An arginine near the N-terminus of bacterial single-stranded DNA-binding protein marked the site on this target, offering both a positive charge and a long aliphatic stem just ahead of a hydrophobic strand. A 64-residue minibinder was modelled against this surface. All structures and outcomes described here were computed, and none was tested by experiment.

Target sequence: MLNRVVLIGRLTKDPELRYTQSGVAISQFTLAVDRGFKNAQGNRETDFIPIKAFKGLAENCGNYLTKGKLAAVDGRIQVNSWTDQQGQKRWSTEVVAEDVRFLSPKDAGNTGNTGDSQLQPTGTNGFGHEVPFSLDDDIPF

Starting binder sequence: SKYFYYDEDGFTTRLIVVGLSIPEAIRVLKRALRRFRRRARREPMYNAVVDMLEKLIREYEAMQ

Structure prediction before any mutation:
């Protein structure tokens, strides 16, 4: 059974890049991806999708992506579950990237206006904190 | 759910290939590839997406 997703969206902030004790790079960032239809008010809503990357791909993401950049991600949906300190079952949903392509030009002054204004939502609020498993609004999983 | 859907408005989009058989996924990816090839003629930055989709299609064709 296939588990694959291709996303094109803009980063809501600079990627986090960190390393495990054994030296494996891990990068995390969130893509803002607009929905394909307008709501009842004529506006398109945006989904904030957490992305995780490992190893050389993580280093590339941390080194070359910044807030507001457009990227294409090819990855797999992964649902993590655990029991919290109060005994409640919790879930989070993320995309584990297998490939990332950088679609924004380097010469764009992204630290100018876009670094300041837009990607206002810190779309990472759904990562680990939302009830992502119950975000069953049109996404098949 | 096993839906795939494709959003081509603006420069953000999503393609979700979950629960599809390999032949179904290839058909969906090829449809997306045609659309992005058309888009890349006007906006060459989308050639990177075309390359990504071509690679993915080749991987899945090799799985058949």
């Amino acid at each position: 059974m296939l588990n694959r997703v291709v996303l094109i969206g803009r980063l809501t902030k600079d990627p986090e890049l960190r390393y495990t004790q054994s030296g494996v790079a891990i990068s995390q960032f969130t893509l803002a991806v607009d929905r394909g239809f307008k709501n009842a008010q004529g506006n398109r809503e945006t989904d904030f999708i957490p992305i995780k990357a490992f190893k050389g791909l993580a280093e590339n993401c941390g080194n070359y992506l910044t807030k507001g950049k457009l990227a294409a991600v090819d990855g797999r949906i992964q649902v993590n579950s655990w029991t919290d300190q109060q005994g409640q079952k919790r879930w989070s949903t993320e995309v584990v990237a297998e490939d990332v392509r950088f679609l924004s030009p380097k010469d764009a002054g992204n630290t100018g206006n876009t670094g300041d204004s837009q990607l206002q939502p810190t779309g990472t609020n759904g990562f680990g904190h939302e009830v992502p498993f119950s975000l069953d609004d049109d996404i098949p999983f | 759910s096993k839906y795939f859907y494709y959003d081509e408005d603006g420069f953000t989009t999503r393609l979700i290939v979950v629960g599809l058989s390999i032949p179904e996924a290839i058909r969906v990816l090829k449809r997306a590839l045609r659309r992005f090839r058309r888009r890349a003629r006007r906006e060459p930055m989308y050639n990177a997406v075309v390359d990504m989709l071509e690679k993915l299609i080749r991987e899945y064709e090799a799985m058949q």

In the starting model, the binder's second strand and the following loop formed backbone hydrogen bonds with target L2, R4, V6 and I8. The binder's second helix lay across the target's sheet, bringing binder L56, E59 and Y60 up to that arginine, target R4. Each design was compared with the parent sequence, meaning the best one up to that point.

The replacement L56F was predicted to impair binding. Leucine in the second helix had rested against target R4, and with phenylalanine the binder could not be placed reliably. A rigid aromatic ring may have fitted poorly beside the arginine.

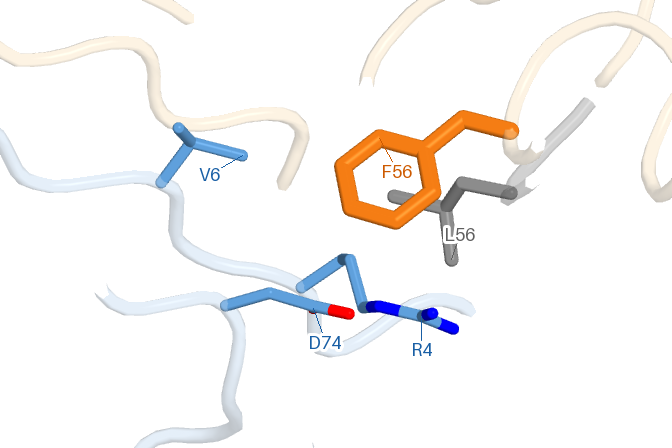
L56F is shown near target R4, V6 and D74, with the old side chain in gray, the new one in orange and target residues in blue. In every panel, a dashed line is a polar contact in that particular model; the text goes by what most predictions agree on, which may be fewer bonds.

The design with S1K, V17Q and Y60W was a poorer predicted binder. Binder S1 had made no steady contact, but V17 had lain against target R4, and Y60 against target L2 and R4. No dependable pose emerged. Added polarity or bulk around the arginine might have been responsible, though the replacements were not separated.

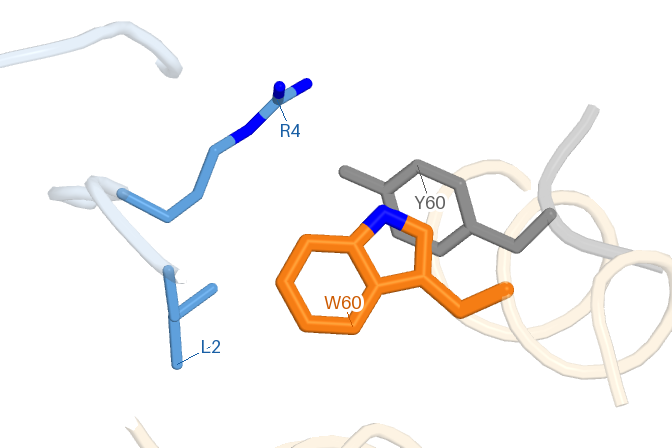
Y60W is shown with target L2 and R4.

Together, Y5W, M52K and L56H were predicted to be harmful. Binder Y5 had only grazed the target's tail, whereas M52 had spread over target A72, V73, D74, D99 and R101, and L56 had met target R4. The binding mode became uncertain, possibly because polar groups took the place of hydrophobic packing along the helix.

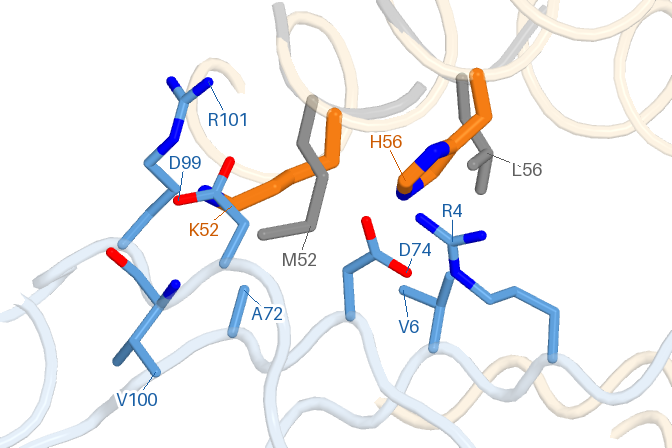
M52K and L56H are laid onto the earlier pose, near target R4, A72, D74, D99 and R101.

With L15I, G19V and D51W, predicted affinity decreased. Binder L15 and G19 had formed backbone bonds with target V6 and L2 respectively, while D51 had brushed target R101. The model found no convincing complex. Valine may have restricted a loop that relied on glycine's flexibility, but its effect was not isolated.

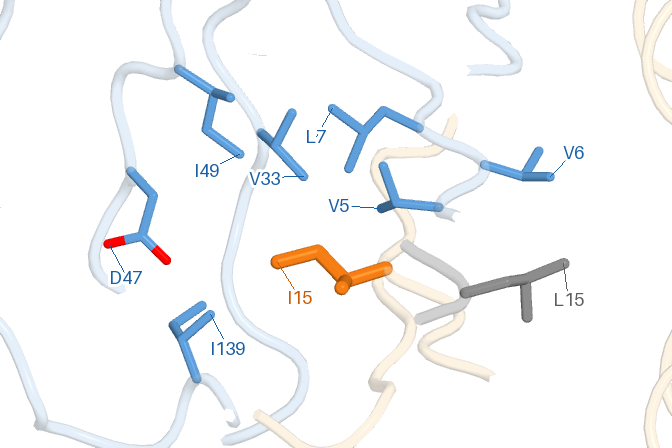
L15I is laid onto the earlier pose, near target V5, V6, L7 and V33.

L56I was predicted to improve binding, and this design became the parent sequence. Isoleucine kept the contact with target R4 and also reached target D74, although binder D7 stopped touching target G36. Branching closer to the backbone probably suited the space between the two charged target residues.

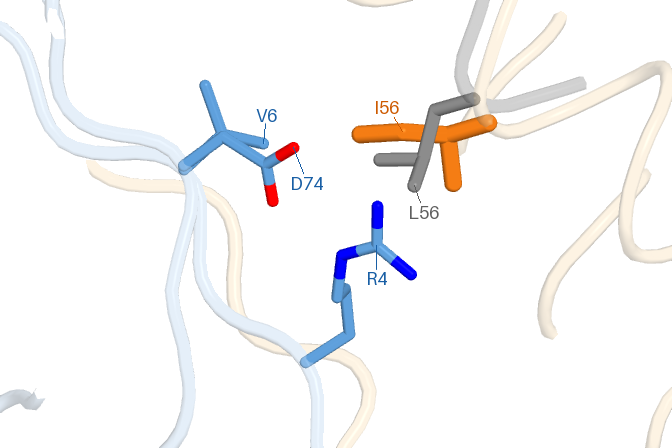
L56I is shown with target R4, V6 and D74.

The combination of F4M, V18N and A48M was predicted to be harmless, but was not carried forward. In a shifted pose, binder N18 added hydrogen bonds to target N3 and the R4 backbone, and M48 reached target L103 as well as R101. Binder position 4 lost its contact with target I139. The extra contacts brought no net advantage.

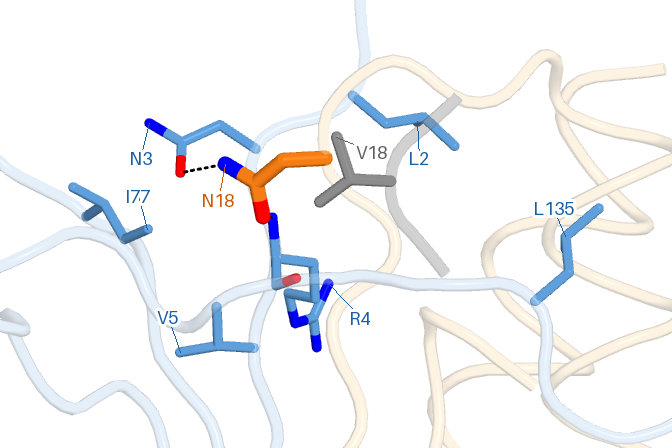
V18N is shown with target L2, N3, R4 and V5.

Y6H, G19L and M52E made a much poorer predicted binder. Binder Y6 had lacked a steady partner, G19 had bonded to the backbone of target L2, and M52 had covered a patch including target D74 and D99. The variant had no reliable pose. Glutamate beside those aspartates could have been repelled, and losing the loop glycine may also have mattered.

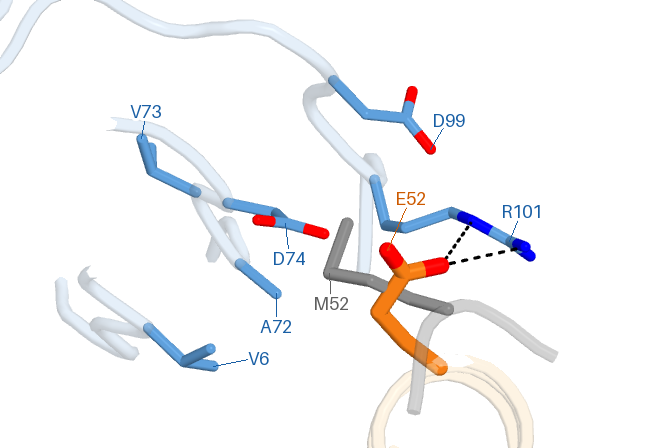
M52E is shown with target A72, V73, D74, D99 and R101.

S21Y left predicted affinity about the same, and the parent sequence was retained. Serine and tyrosine alike only skimmed target L2, so the larger ring found little use in this loop. Elsewhere, the salt bridge from binder D9 to target R44 disappeared without evident cost.

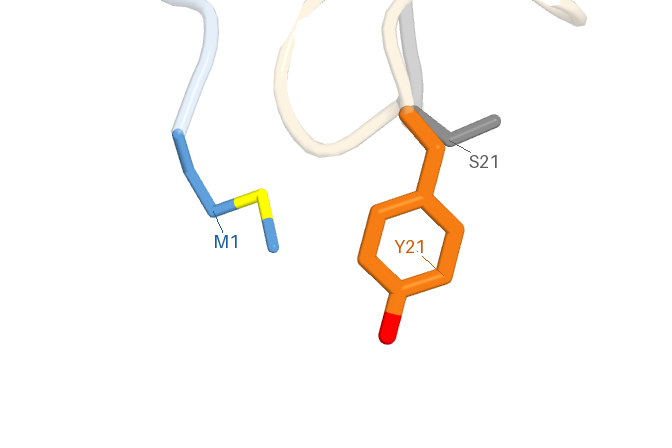
S21Y is shown near target M1, with the old binder laid onto the new pose.

L15D was predicted to be harmful. Leucine in the second strand had paired through its backbone with target V6, but aspartate held no steady contact. The binder shifted, losing the bonds from T13 to target I8, R14 to target V33 and D9 to target R44. Aspartate is charged and a poor strand former, which likely loosened the pairing.

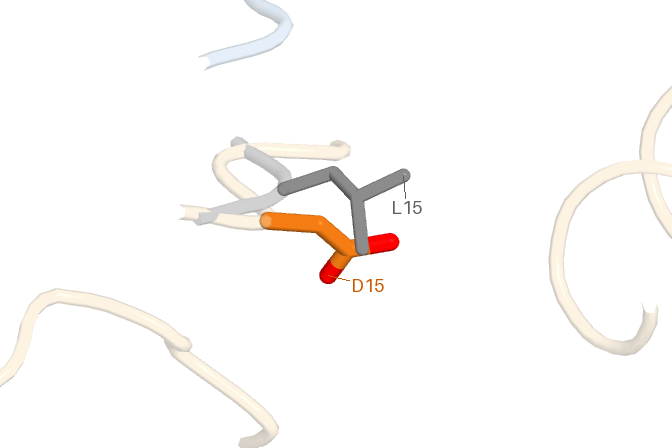
L15D is shown with the old binder laid onto the new pose and no target residue close enough to draw.

Predicted affinity decreased with I56M. Methionine touched target R4 and D74, as isoleucine had, and added target V6, while binder D7 regained target G36. These contacts did not explain the result, although ordering a longer, more flexible side chain may have carried a cost.

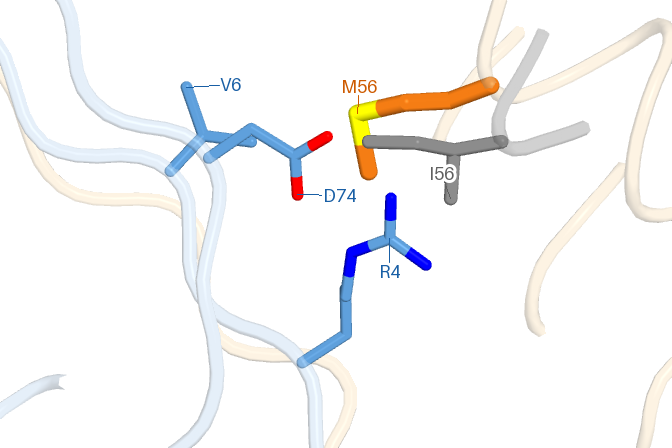
I56M is shown with target R4, V6 and D74.

R14V was predicted to be harmless and was not adopted. Arginine in the second strand had formed a salt bridge with target D47 and a hydrogen bond to the target V33 backbone, but sat near the like charge of target R35. Valine instead lay against target L7 in a shifted pose. Hydrophobic contact and reduced repulsion may have offset the lost polar bonds.

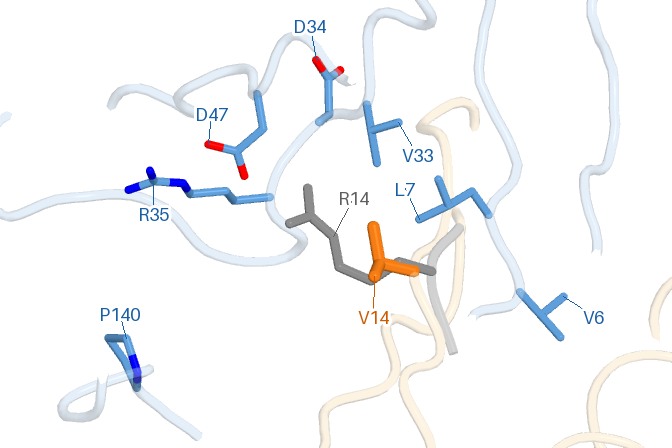
R14V is shown with target L7, V33, R35 and D47.

I56H was predicted to impair binding severely. Isoleucine had fitted against target R4 and D74, whereas histidine left the binder without a trustworthy placement. Taken with the phenylalanine and methionine designs, this suggested a preference for a compact, branched aliphatic side chain.

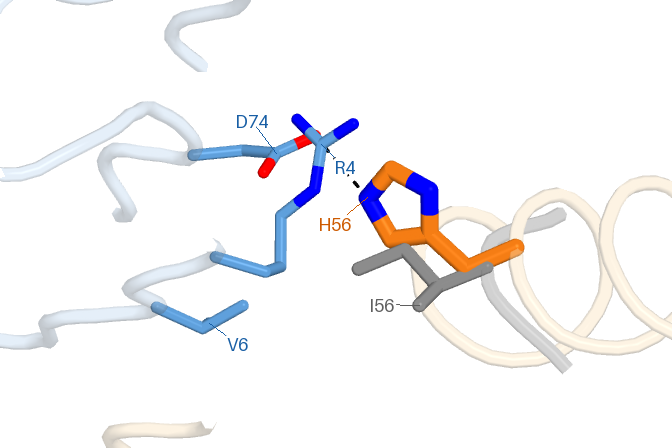
I56H is shown with target R4, V6 and D74.

K2A made no appreciable difference to predicted binding, so the parent sequence stood. Neither lysine nor alanine engaged the target steadily from the binder's N-terminal loop. The pose moved, and the salt bridge from binder D9 to target R44 again appeared dispensable.

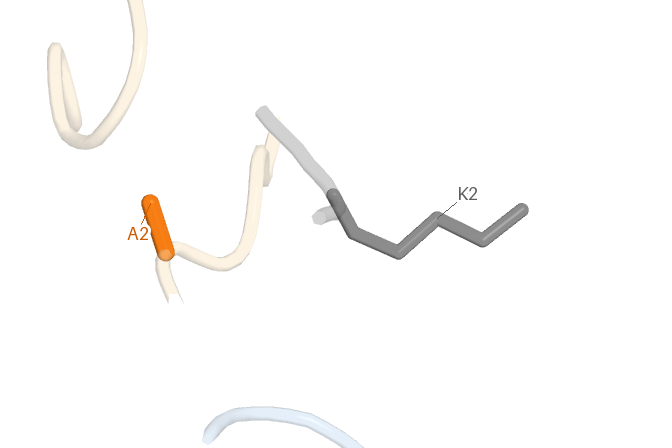
K2A is shown with the old binder laid onto the new pose and no target residue within drawing range.

With V17L, predicted affinity increased greatly, and the design became the parent sequence. Like valine, leucine bonded to the backbone of target R4 and lay against that residue. The pose shifted, adding backbone pairing between binder L20 and target L2 and a hydrogen bond from binder T13 to the target D34 backbone. Binder D9 lost its salt bridge, and T13 its packing against target I8. The gain may have come from better seating of the whole loop.

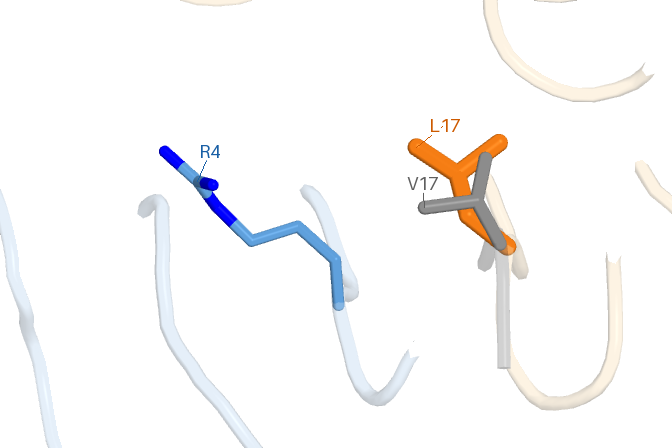
V17L is shown beside target R4, with the old binder laid onto the new pose.

The design with Y6D, D9E and T13G was a comparable predicted binder and was set aside. As the pose shifted, binder position 6 lost a backbone bond to target G36, and E9 gained a backbone-mediated bond with target R10. Binder G13 kept the pairing with target I8 but lacked threonine's bond to target D34. Gains and losses may have cancelled.

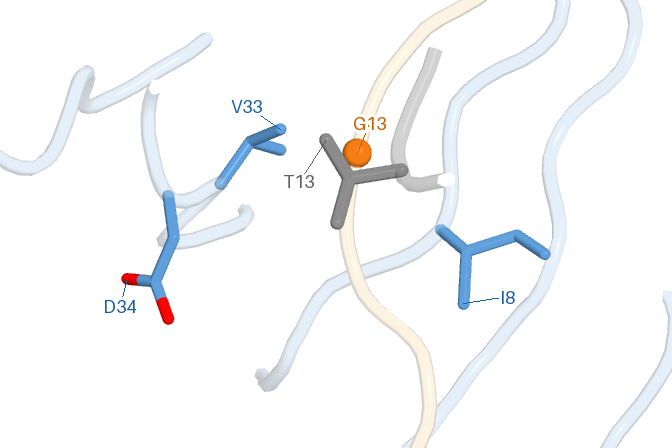
T13G is shown with target I8, V33 and D34.

D7N, F11G and T13A were together predicted to be helpful, and all entered the parent sequence. Binder N7 hydrogen-bonded to target D34, which aspartate had only grazed, and binder T12 also gained a bond to it. Binder A13 gave up its bond to that residue but packed against target I8 and kept the backbone pairing. Binder position 11 made little contact before or after. Removing a negative charge near target D34 plausibly helped, but no single replacement could be credited.

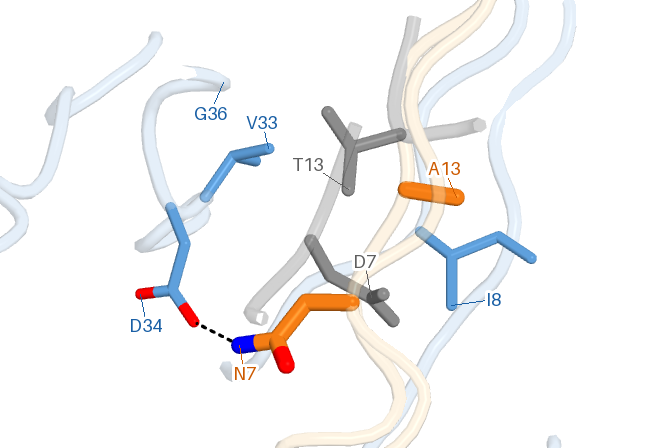
T13A and D7N are shown with target I8, V33, D34 and G36.

L15V was predicted to be harmless, and leucine was retained. Both residues paired with the backbone of target V6 and packed against it. Unlike aspartate, valine is hydrophobic and favors strands, which probably preserved the arrangement.

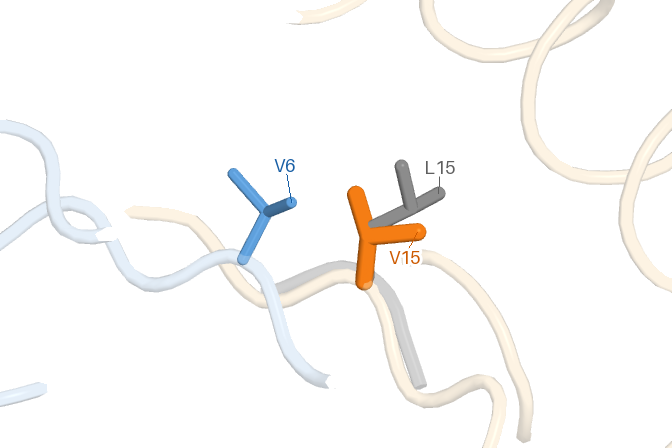
L15V is shown with target V6.

After M45R, predicted affinity was essentially unchanged, and the replacement was not kept. Methionine in the second helix had leaned on target L103, while arginine hydrogen-bonded to that residue's backbone. One kind of contact apparently substituted for the other.

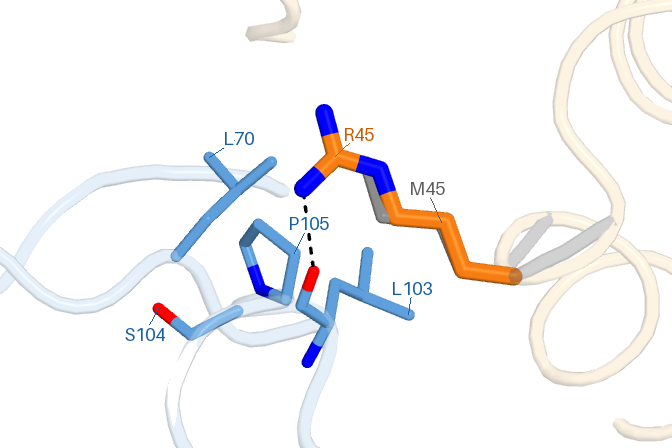
M45R is shown near target L70, L103 and P105, with the old binder laid onto the new pose.

M45Y gave a predicted binder on a par with the parent sequence, which stayed in place. Tyrosine covered target P105 as well as L103. Elsewhere, contacts with target R44 and D47 were gained while others with target V5, D34 and G36 were lost. Binder position 45 seemed to accept varied chemistry.

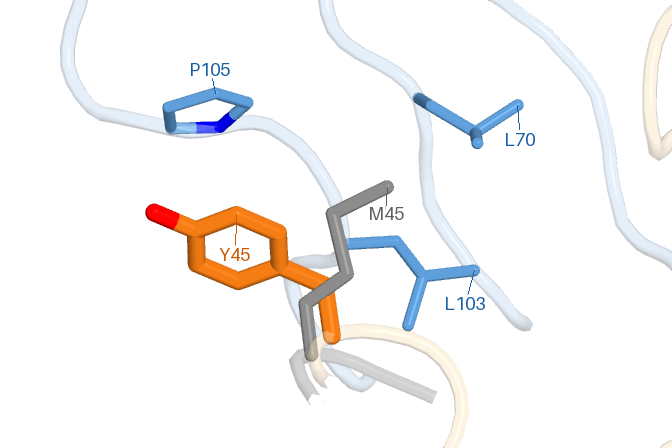
M45Y is shown with target L70, L103 and P105.

The best design overall carried D7N, F11G, T13A, V17L and L56I, and was a far better predicted binder than the starting sequence, with a confidently modelled interface.

Final binder sequence: SKYFYYNEDGGTARLILVGLSIPEAIRVLKRALRRFRRRARREPMYNAVVDMLEKIIREYEAMQ

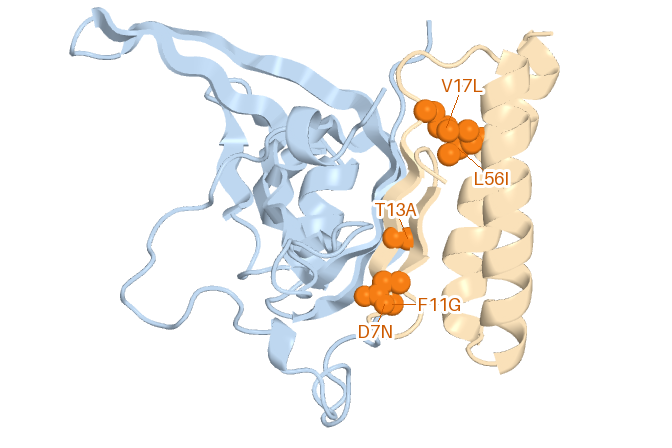
The final complex is shown with the target in pale blue, the binder in pale orange and the side chains that differ from the start as orange spheres.

The predictions favored a binder that extended the target's sheet, with backbone bonds from binder positions 13, 15, 17, 19 and 20 to target I8, V6, R4 and L2. Along this edge they favored a small residue at 13, leucine or valine at 15, and leucine at 17. On the second helix, isoleucine was the preferred residue at 56, beside target R4 and D74. Binder M52 covered the adjoining sheet, while binder E59 and Y60 gave target R4 a salt bridge and a hydrogen bond. Neutral polar side chains at binder 7 and 12 served target D34, and binder positions 2, 14, 21 and 45 tolerated the replacements tried.

The predictions argued against aspartate at binder position 15 and against rings or methionine at 56. They also disfavored designs with a charge at 52, glutamine at 17, tryptophan at 60 or a larger residue in place of G19, although those replacements were seen only in combination with others.